# Side-chain substitutions in a minibinder against a Gilvibacter viral A-type inclusion protein

The target was the viral A-type inclusion protein from Gilvibacter, possibly a single domain of it.

Target sequence: MNLRHFLSVIVASLALLSCQNEMEAVVAVHDELMPKMTTISRLQEQLSESLPDSIRSEKQQAVIDELEAANDAMMDWMQDFGTAFDFEEINKGKPLTAAKQDSLKKYALSVQALKTQMLAAIANGQKAFETLKQNR

Starting minibinder: NKKVKKDAKEVNKYLQFVILATAHVIRPLEKIKKNGGKATKEQIEIIIGTLKLIVKNAKKLVKATKKLIKSIKEEG

Predicted starting complex, target first:
């Protein structure tokens, strides 16, 4: 009778919600990471001011470089993402073509990698700065 | 021309940042409007911090645009 048809409609509806939710999930991670750019810049500035080149170790320089690389990665990600999707697709719920739905899977993975990179840089920068404060 | 393409990519980098960061500000502002204009201190700090990033990157956008214009003139 119509039970199989009804279940198929429910499954199809859940799949459509999953696709819309994937864009919202990517944007939510991006929005979480935006204020962390300020944190990264502050840590980079604090470490660079506290550690002039003449006294900076290779390990300390690597942390400063890691902070810079994390913000650069966020800038590059935003450029690629903003070029790949229209403003209305990102911000207004405009449906994606099948090709853009496939592309979104790449950004769902890469935004998680970006989050991992940015959080690691912050943790290492905070540890390096706290070590400097303790050695005073 | 590789120089022109490189400089145009740099312009697009700062342009995309400004667009996405502005949307990031608009979303919490719309929520505050729906909440009768009541904002938490954290919401206000995030909005102000993001606006400062927008200004910083808009200044870089102006500089990148001047560089692109120079590259186009040097190509011609």
């Amino acid at each position: 009778m119509n039970l199989r048809h009804f279940l198929s409609v429910i499954v199809a509806s859940l799949a459509l919600l999953s696709c819309q939710n994937e864009m919202e999930a990517v944007v939510a991670v991006h929005d979480e990471l935006m204020p962390k750019m300020t944190t990264i810049s502050r840590l980079q500035e604090q470490l660079s001011e506290s550690l002039p080149d003449s006294i900076r170790s290779e390990k300390q320089q690597a942390v400063i470089d890691e902070l810079e690389a994390a913000n650069d990665a966020m800038m590059d990600w935003m450029q690629d993402f903003g070029t790949a999707f229209d403003f209305e697709e990102i911000n207004k719920g405009k449906p994606l073509t099948a090709a853009k739905q496939d592309s979104l899977k790449k950004y769902a993975l890469s935004v998680q990698a970006l989050k991992t990179q940015m959080l690691a840089a912050i943790a290492n920068g905070q540890k390096a700065f706290e070590t400097l404060k303790q050695n005073r | 021309n590789k120089k022109v393409k490189k400089d145009a990519k740099e312009v697009n980098k700062y342009l995309q940042f400004v667009i996405l960061a502005t949307a990031h500000v608009i979303r919490p502002l719309e929520k505050i409007k729906k909440n009768g204009g009541k904002a938490t201190k954290e919401q206000i700090e995030i909005i102000i911090g993001t606006l400062k990033l927008i200004v910083k990157n808009a200044k870089k956008l102006v500089k990148a645009t001047k560089k692109l214009i120079k590259s186009i003139k040097e190509e011609g």

All structures and binding outcomes described here were predicted by computation, and none was measured in an assay.

## Helix 2 near target Thr38

Round 1 introduced G49N into helix 2 of the binder, where Gly49 only grazed target Thr38. The variant was predicted to bind more strongly and became the template, the best design so far, on which later substitutions were made and judged. Asn49 also met Thr38 only lightly, so the contacts did not explain the gain. Replacing a flexible glycine may have steadied the helix.

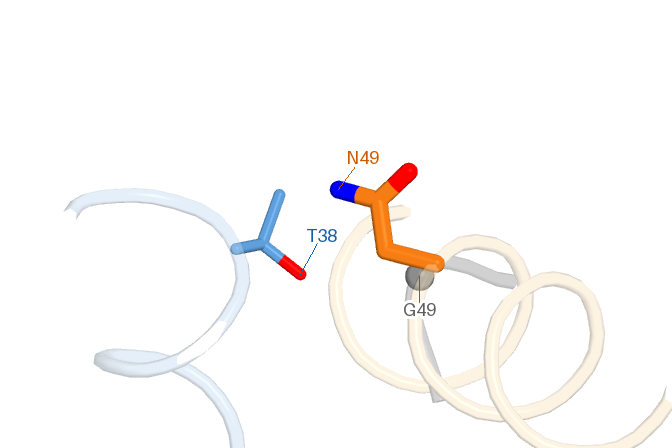
G49N beside target Thr38, with the old side chain in gray, the new one in orange and target residues in blue. Here and below, any dashes link polar atoms that lie close in one sampled model; the discussion ignores those that don't recur across predictions.

## The contact face of helix 1

Round 2 tested A21Y, at an alanine in marginal contact with target Met34 and Met78. With tyrosine in place, the modelled binder fell far short of the template. No reliable bound arrangement emerged, plausibly because the space beside these methionines could not hold an aromatic ring.

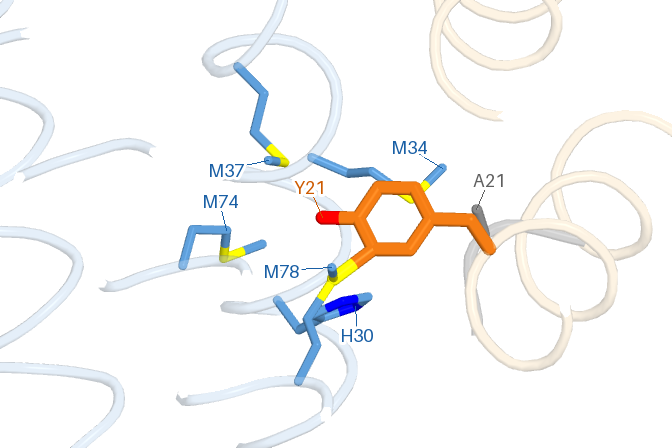
A21Y with target His30, Met34, Met37, Met74 and Met78.

In round 3, F17D replaced a phenylalanine nestled among target Met34, Met37, Met75 and Met78. The substitution sharply lowered predicted binding, and the complex could not be modelled with confidence. Aspartate probably left this hydrophobic pocket unfilled while bringing a charge into surroundings that could not compensate for it.

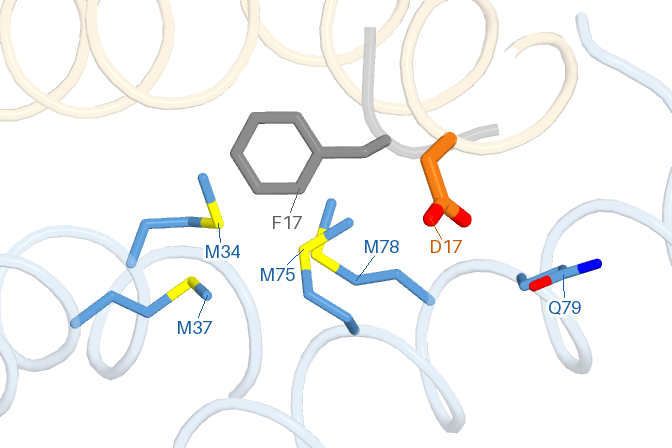
F17D among target Met34, Met37, Met75, Met78 and Gln79.

Round 4 made Q16T, where the binder's glutamine lay against target Gln79 and Gly82. The variant's computed grip was much looser than the template's. Thr16 kept Gln79 but no longer reached Gly82, and binder Leu20 lost target Phe81 and Ile90. A short, β-branched side chain may have seated the helix poorly, disturbing the packing a turn away.

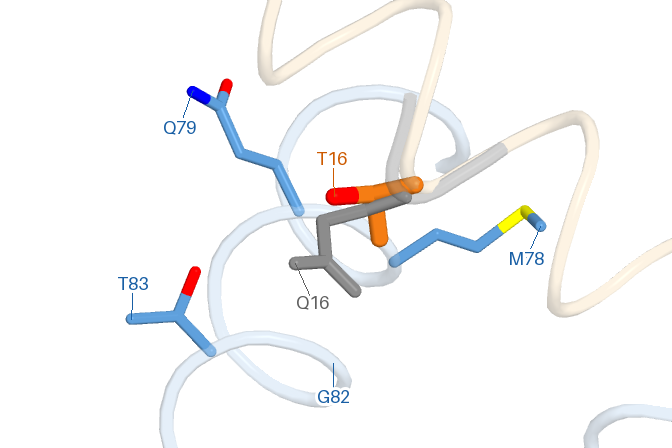
Q16T with target Met78, Gln79, Gly82 and Thr83.

Round 5 examined L20F, at a leucine resting on target Met78, Phe81 and Ile90. The variant was expected to bind far less strongly. Phe20 nevertheless kept those partners and added His30 and Gly82, while binder Asn12 gained a hydrogen bond to target Gln79. These additions did not account for the loss, although the rigid ring may have crowded a site already filled by leucine.

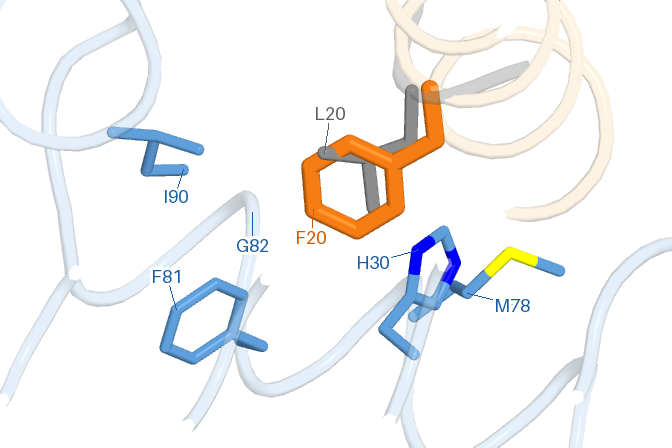
L20F with target His30, Met78, Phe81, Gly82 and Ile90.

In round 6, R27F replaced an arginine that formed a salt bridge with target Asp31 and a hydrogen bond with Asn91. With this substitution, the binder appeared in the model to underperform the template by a wide margin. Its placement became uncertain. Phenylalanine can make neither polar interaction, which suggested that they helped to anchor this end of the helix.

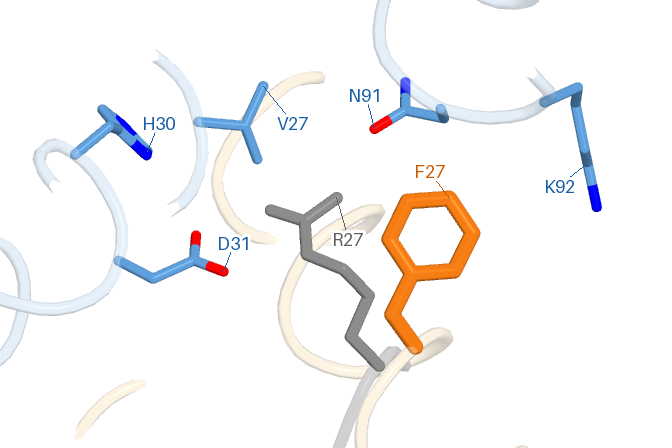
R27F with target Val27, His30, Asp31, Asn91 and Lys92.

Round 7 returned with F17W to the phenylalanine held by target Met34, Met37, Met75 and Met78. Tryptophan greatly reduced predicted binding and yielded no trustworthy complex. Taken with the aspartate result, this implied that the pocket selected for size and shape as well as hydrophobicity, and that the indole ring was probably too large.

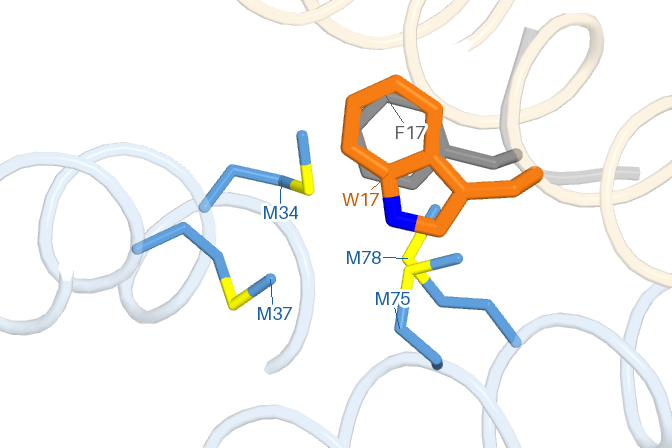
F17W among target Met34, Met37, Met75 and Met78.

Round 8 placed Q16Y at the glutamine adjoining target Gln79 and Gly82. The modelled hold on the target was far weaker than before, and the binder found no well-defined position. Since both threonine and tyrosine fared badly, the site seemed to suit a long, slender side chain able to lie flat over the glycine.

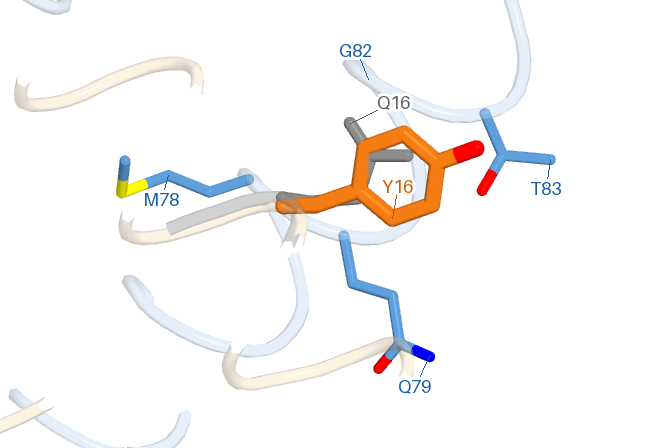
Q16Y with target Met78, Gln79, Gly82 and Thr83.

## The flanks of the interface

Round 9 tested N49D, at the asparagine that brushed target Thr38. The variant was predicted to bind about as strongly as the template, which kept Asn49. Aspartate made the same faint contact. The indifference to charge was consistent with the round 1 gain arising from the removal of glycine more than from any particular bond.

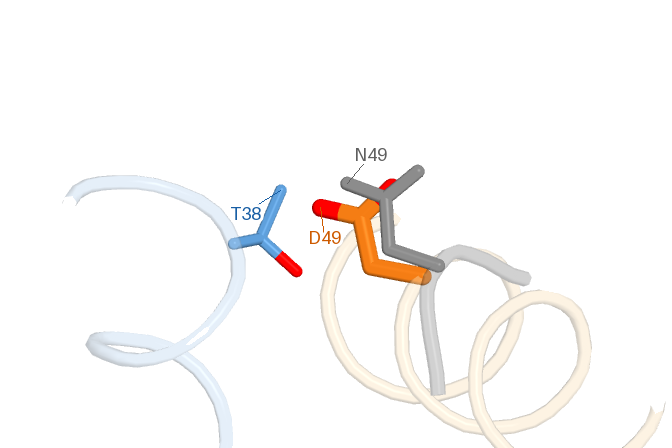
N49D beside target Thr38.

In round 10, K13E altered a binder lysine that lay along target Met75 and Gln79. With glutamate there, the binder was computed to perform far worse than the template, and no dependable complex was obtained. Glutamate offers a shorter nonpolar stem for packing, and its charge may have been repelled by nearby target Asp76.

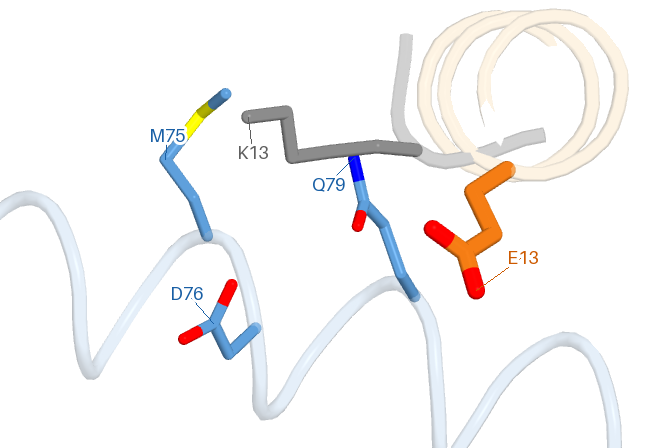
K13E with target Met75, Asp76 and Gln79.

Round 11 introduced A23M, where alanine just reached target Phe87 and Asn91. The substitution lowered predicted binding. Met23 made fuller contact with both residues, so the contacts alone did not explain the decline. Confining a flexible side chain at this edge may have cost more than the packing returned.

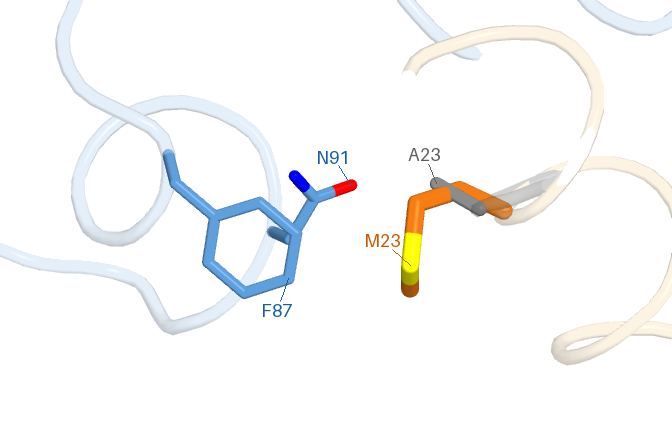
A23M with target Phe87 and Asn91.

Round 12 made K13W, again at the lysine against target Met75 and Gln79. The variant's predicted grip was much looser, and its binding mode was unresolved. Nonpolar bulk was thus no better a replacement than negative charge. Lysine probably suited the site by combining a narrow, flexible stem with a positive tip near target Asp76.

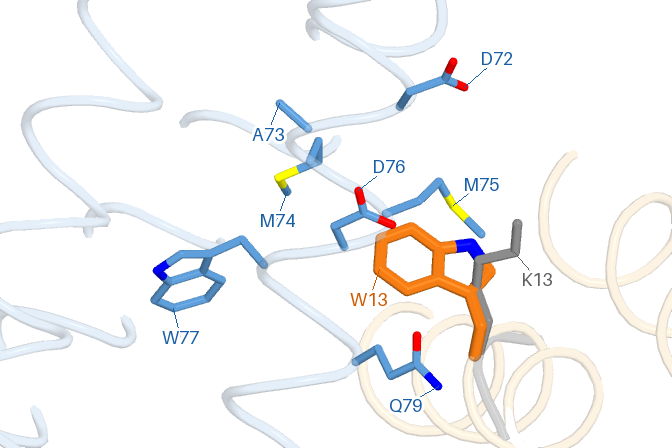
K13W laid onto the template's pose, with target Asp72, Ala73, Met74, Met75, Asp76, Trp77 and Gln79.

## From the Asp31 edge to the Thr83 edge, and outlying positions

In round 13, H24M replaced a histidine that hydrogen-bonded to target Asp31 and leaned on both Asp31 and Met34. The variant was expected to bind more strongly and became the template. Met24 retained only the packing against Asp31, so the contacts offered no direct explanation. The hydrogen bond may have been worth little after the cost of shedding water, and methionine generally favors a helix more than histidine does.

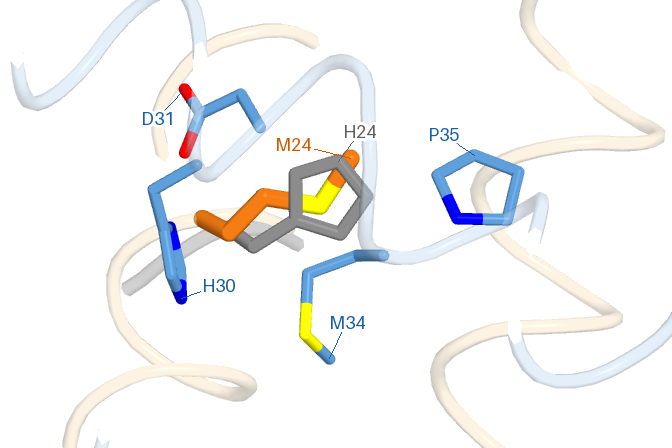
H24M with target His30, Asp31, Met34 and Pro35.

Round 14 tested K67L in helix 2, at a lysine with no persistent contact with the target. With leucine in place, the modelled binder roughly matched the template, and the substitution was not kept. Leu67 likewise stayed clear of the target, which probably explained why the change mattered so little.

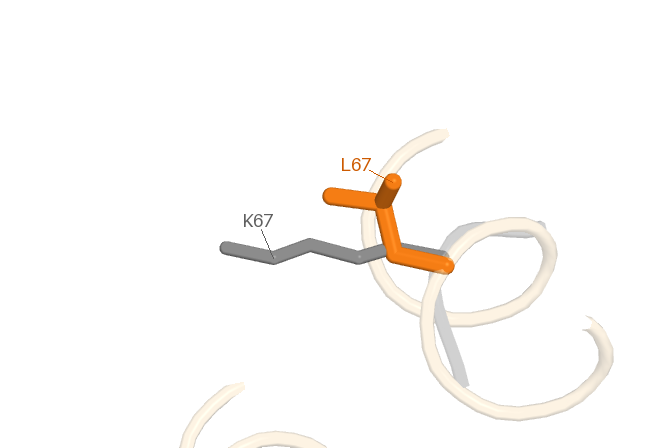
K67L, with no target residue close enough to be drawn.

Round 15 repeated L20F, now alongside Met24, at the leucine bordered by target Met78, Phe81 and Ile90. It again lowered predicted binding steeply. Phe20 reached His30 and Gly82 as well as the original partners, but binder Asn12 lost its hydrogen bond to target Thr83, and binder Ile46 parted from target Pro35. These distant losses suggested that the ring had shifted the whole binder.

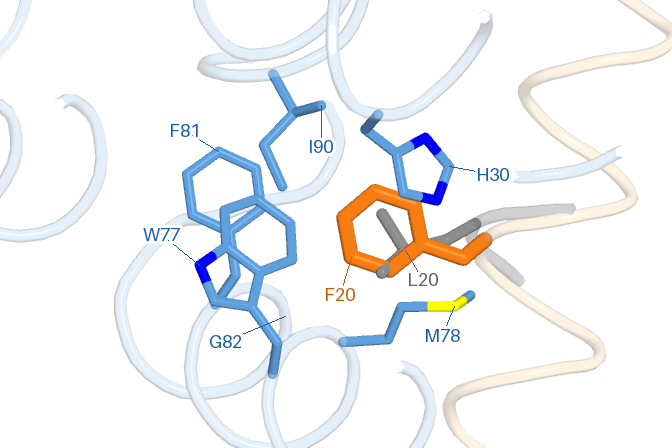
L20F with target His30, Trp77, Met78, Phe81, Gly82 and Ile90.

Round 16 introduced P28Q, at a helix 1 proline that made no lasting contact with the target. The variant's computed grip was tighter than before, and it became the template. Gln28 made no steady contact either, but binder Met24 now packed against target Pro35, and binder Arg27 against target Val27. Proline cannot donate the backbone hydrogen bond that would join position 28 to position 24, so its removal probably regularized this turn and settled both side chains.

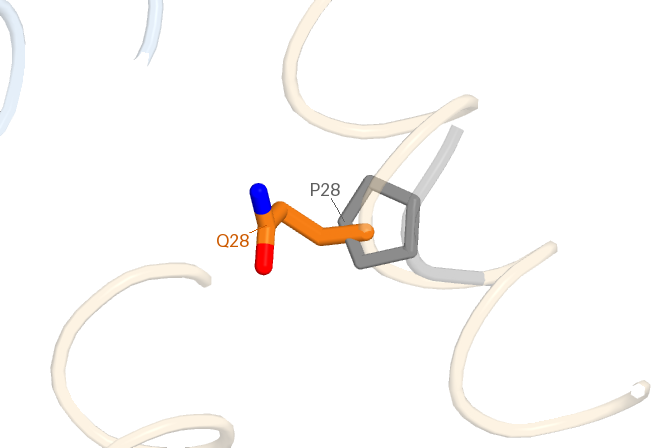
P28Q, with no target residue near enough to be shown.

In round 17, N12K replaced an asparagine hydrogen-bonded to target Gln79 and Thr83. The variant was predicted to bind less strongly. Lys12 lay against both residues but bonded only to Thr83. Binder Gln16 gained a hydrogen bond to the backbone of target Gly82, while binder Lys13 lost its packing against Gln79. The compact amide, which can both donate and accept hydrogen bonds, seemed better suited to bridging this polar pair.

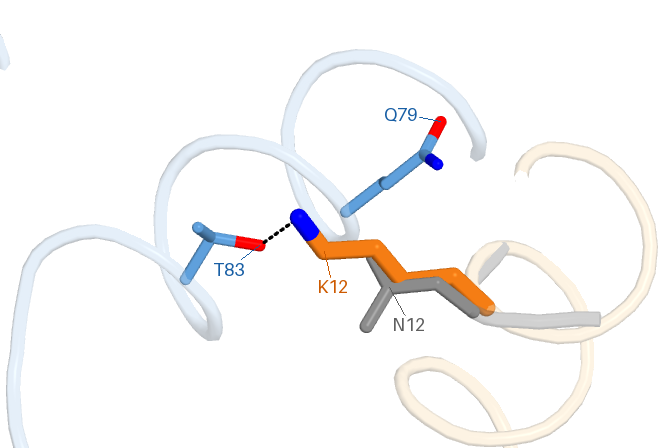
N12K with target Gln79 and Thr83.

Round 18 made L20W, at the leucine seated on target Met78, Phe81 and Ile90. With tryptophan there, the binder appeared in the model to fall well below the template. Trp20 added His30 and Gly82 to those partners, and binder Ala21 closed onto target Met34. However, Asn12 lost its bond to target Thr83, and Met24 lost target Pro35. Like phenylalanine, the larger ring probably gained local contact at the expense of the overall fit.

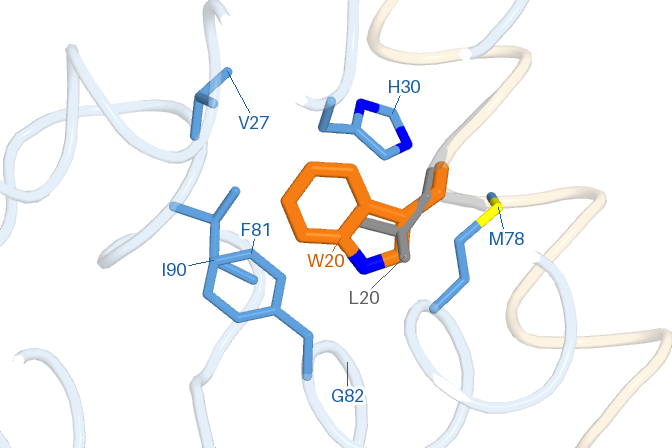
L20W with target Val27, His30, Met78, Phe81, Gly82 and Ile90.

## The interface as a whole

The best design was the round 16 variant, carrying H24M+P28Q+G49N. It was predicted to bind far more strongly than the starting design, and its interface was modelled with confidence.

Final sequence: NKKVKKDAKEVNKYLQFVILATAMVIRQLEKIKKNGGKATKEQIEIIINTLKLIVKNAKKLVKATKKLIKSIKEEG

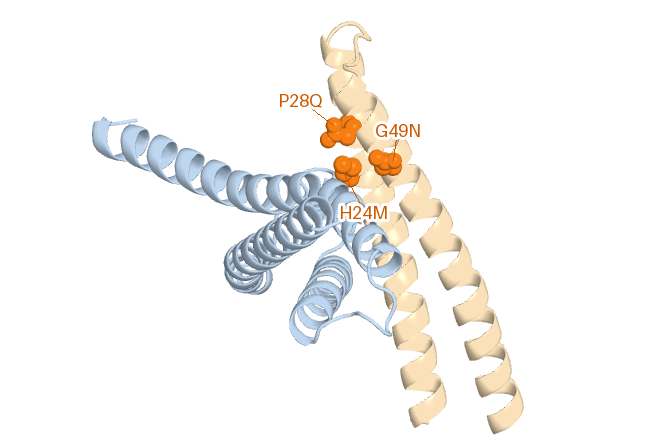
The final complex, with the target in pale blue, the binder in pale orange and the side chains that differ from the start as orange spheres.

The predictions favored a binder whose first helix fitted closely into the target's methionine-rich helical surface. Its core was Phe17, among target Met34, Met37, Met75 and Met78, and Leu20, against Met78, Phe81 and Ile90. These sites called for hydrophobic side chains of about those sizes, and a small alanine was preferred at binder positions 21 and 23. Binder Tyr14 and Ile19, which were never varied, covered target Met75 and Phe87.

On either side of the core, the models favored specific polar residues. Binder Asn12 bridged target Gln79 and Thr83, the slender Lys13 and Gln16 lay along Gln79 and its neighbors, and Arg27 engaged Asp31 and Asn91. Position 24 did better with methionine than histidine, and in the final model it lay against target Asp31, Met34 and Pro35. Helix 2 contributed at the rim, with Ile46 on target Pro35 and Asn49 on Thr38, although aspartate served about equally well at position 49.

The predictions argued against larger aromatic rings at binder positions 13, 16, 17, 20 and 21, acidic residues at 13 and 17, threonine at 16, lysine at 12, and loss of the arginine at 27. They also disfavored the helix-disrupting proline at 28 and glycine at 49. Overall, they favored preserving the fit of the core and steadying the helices around it over enlarging side chains to reach more of the target.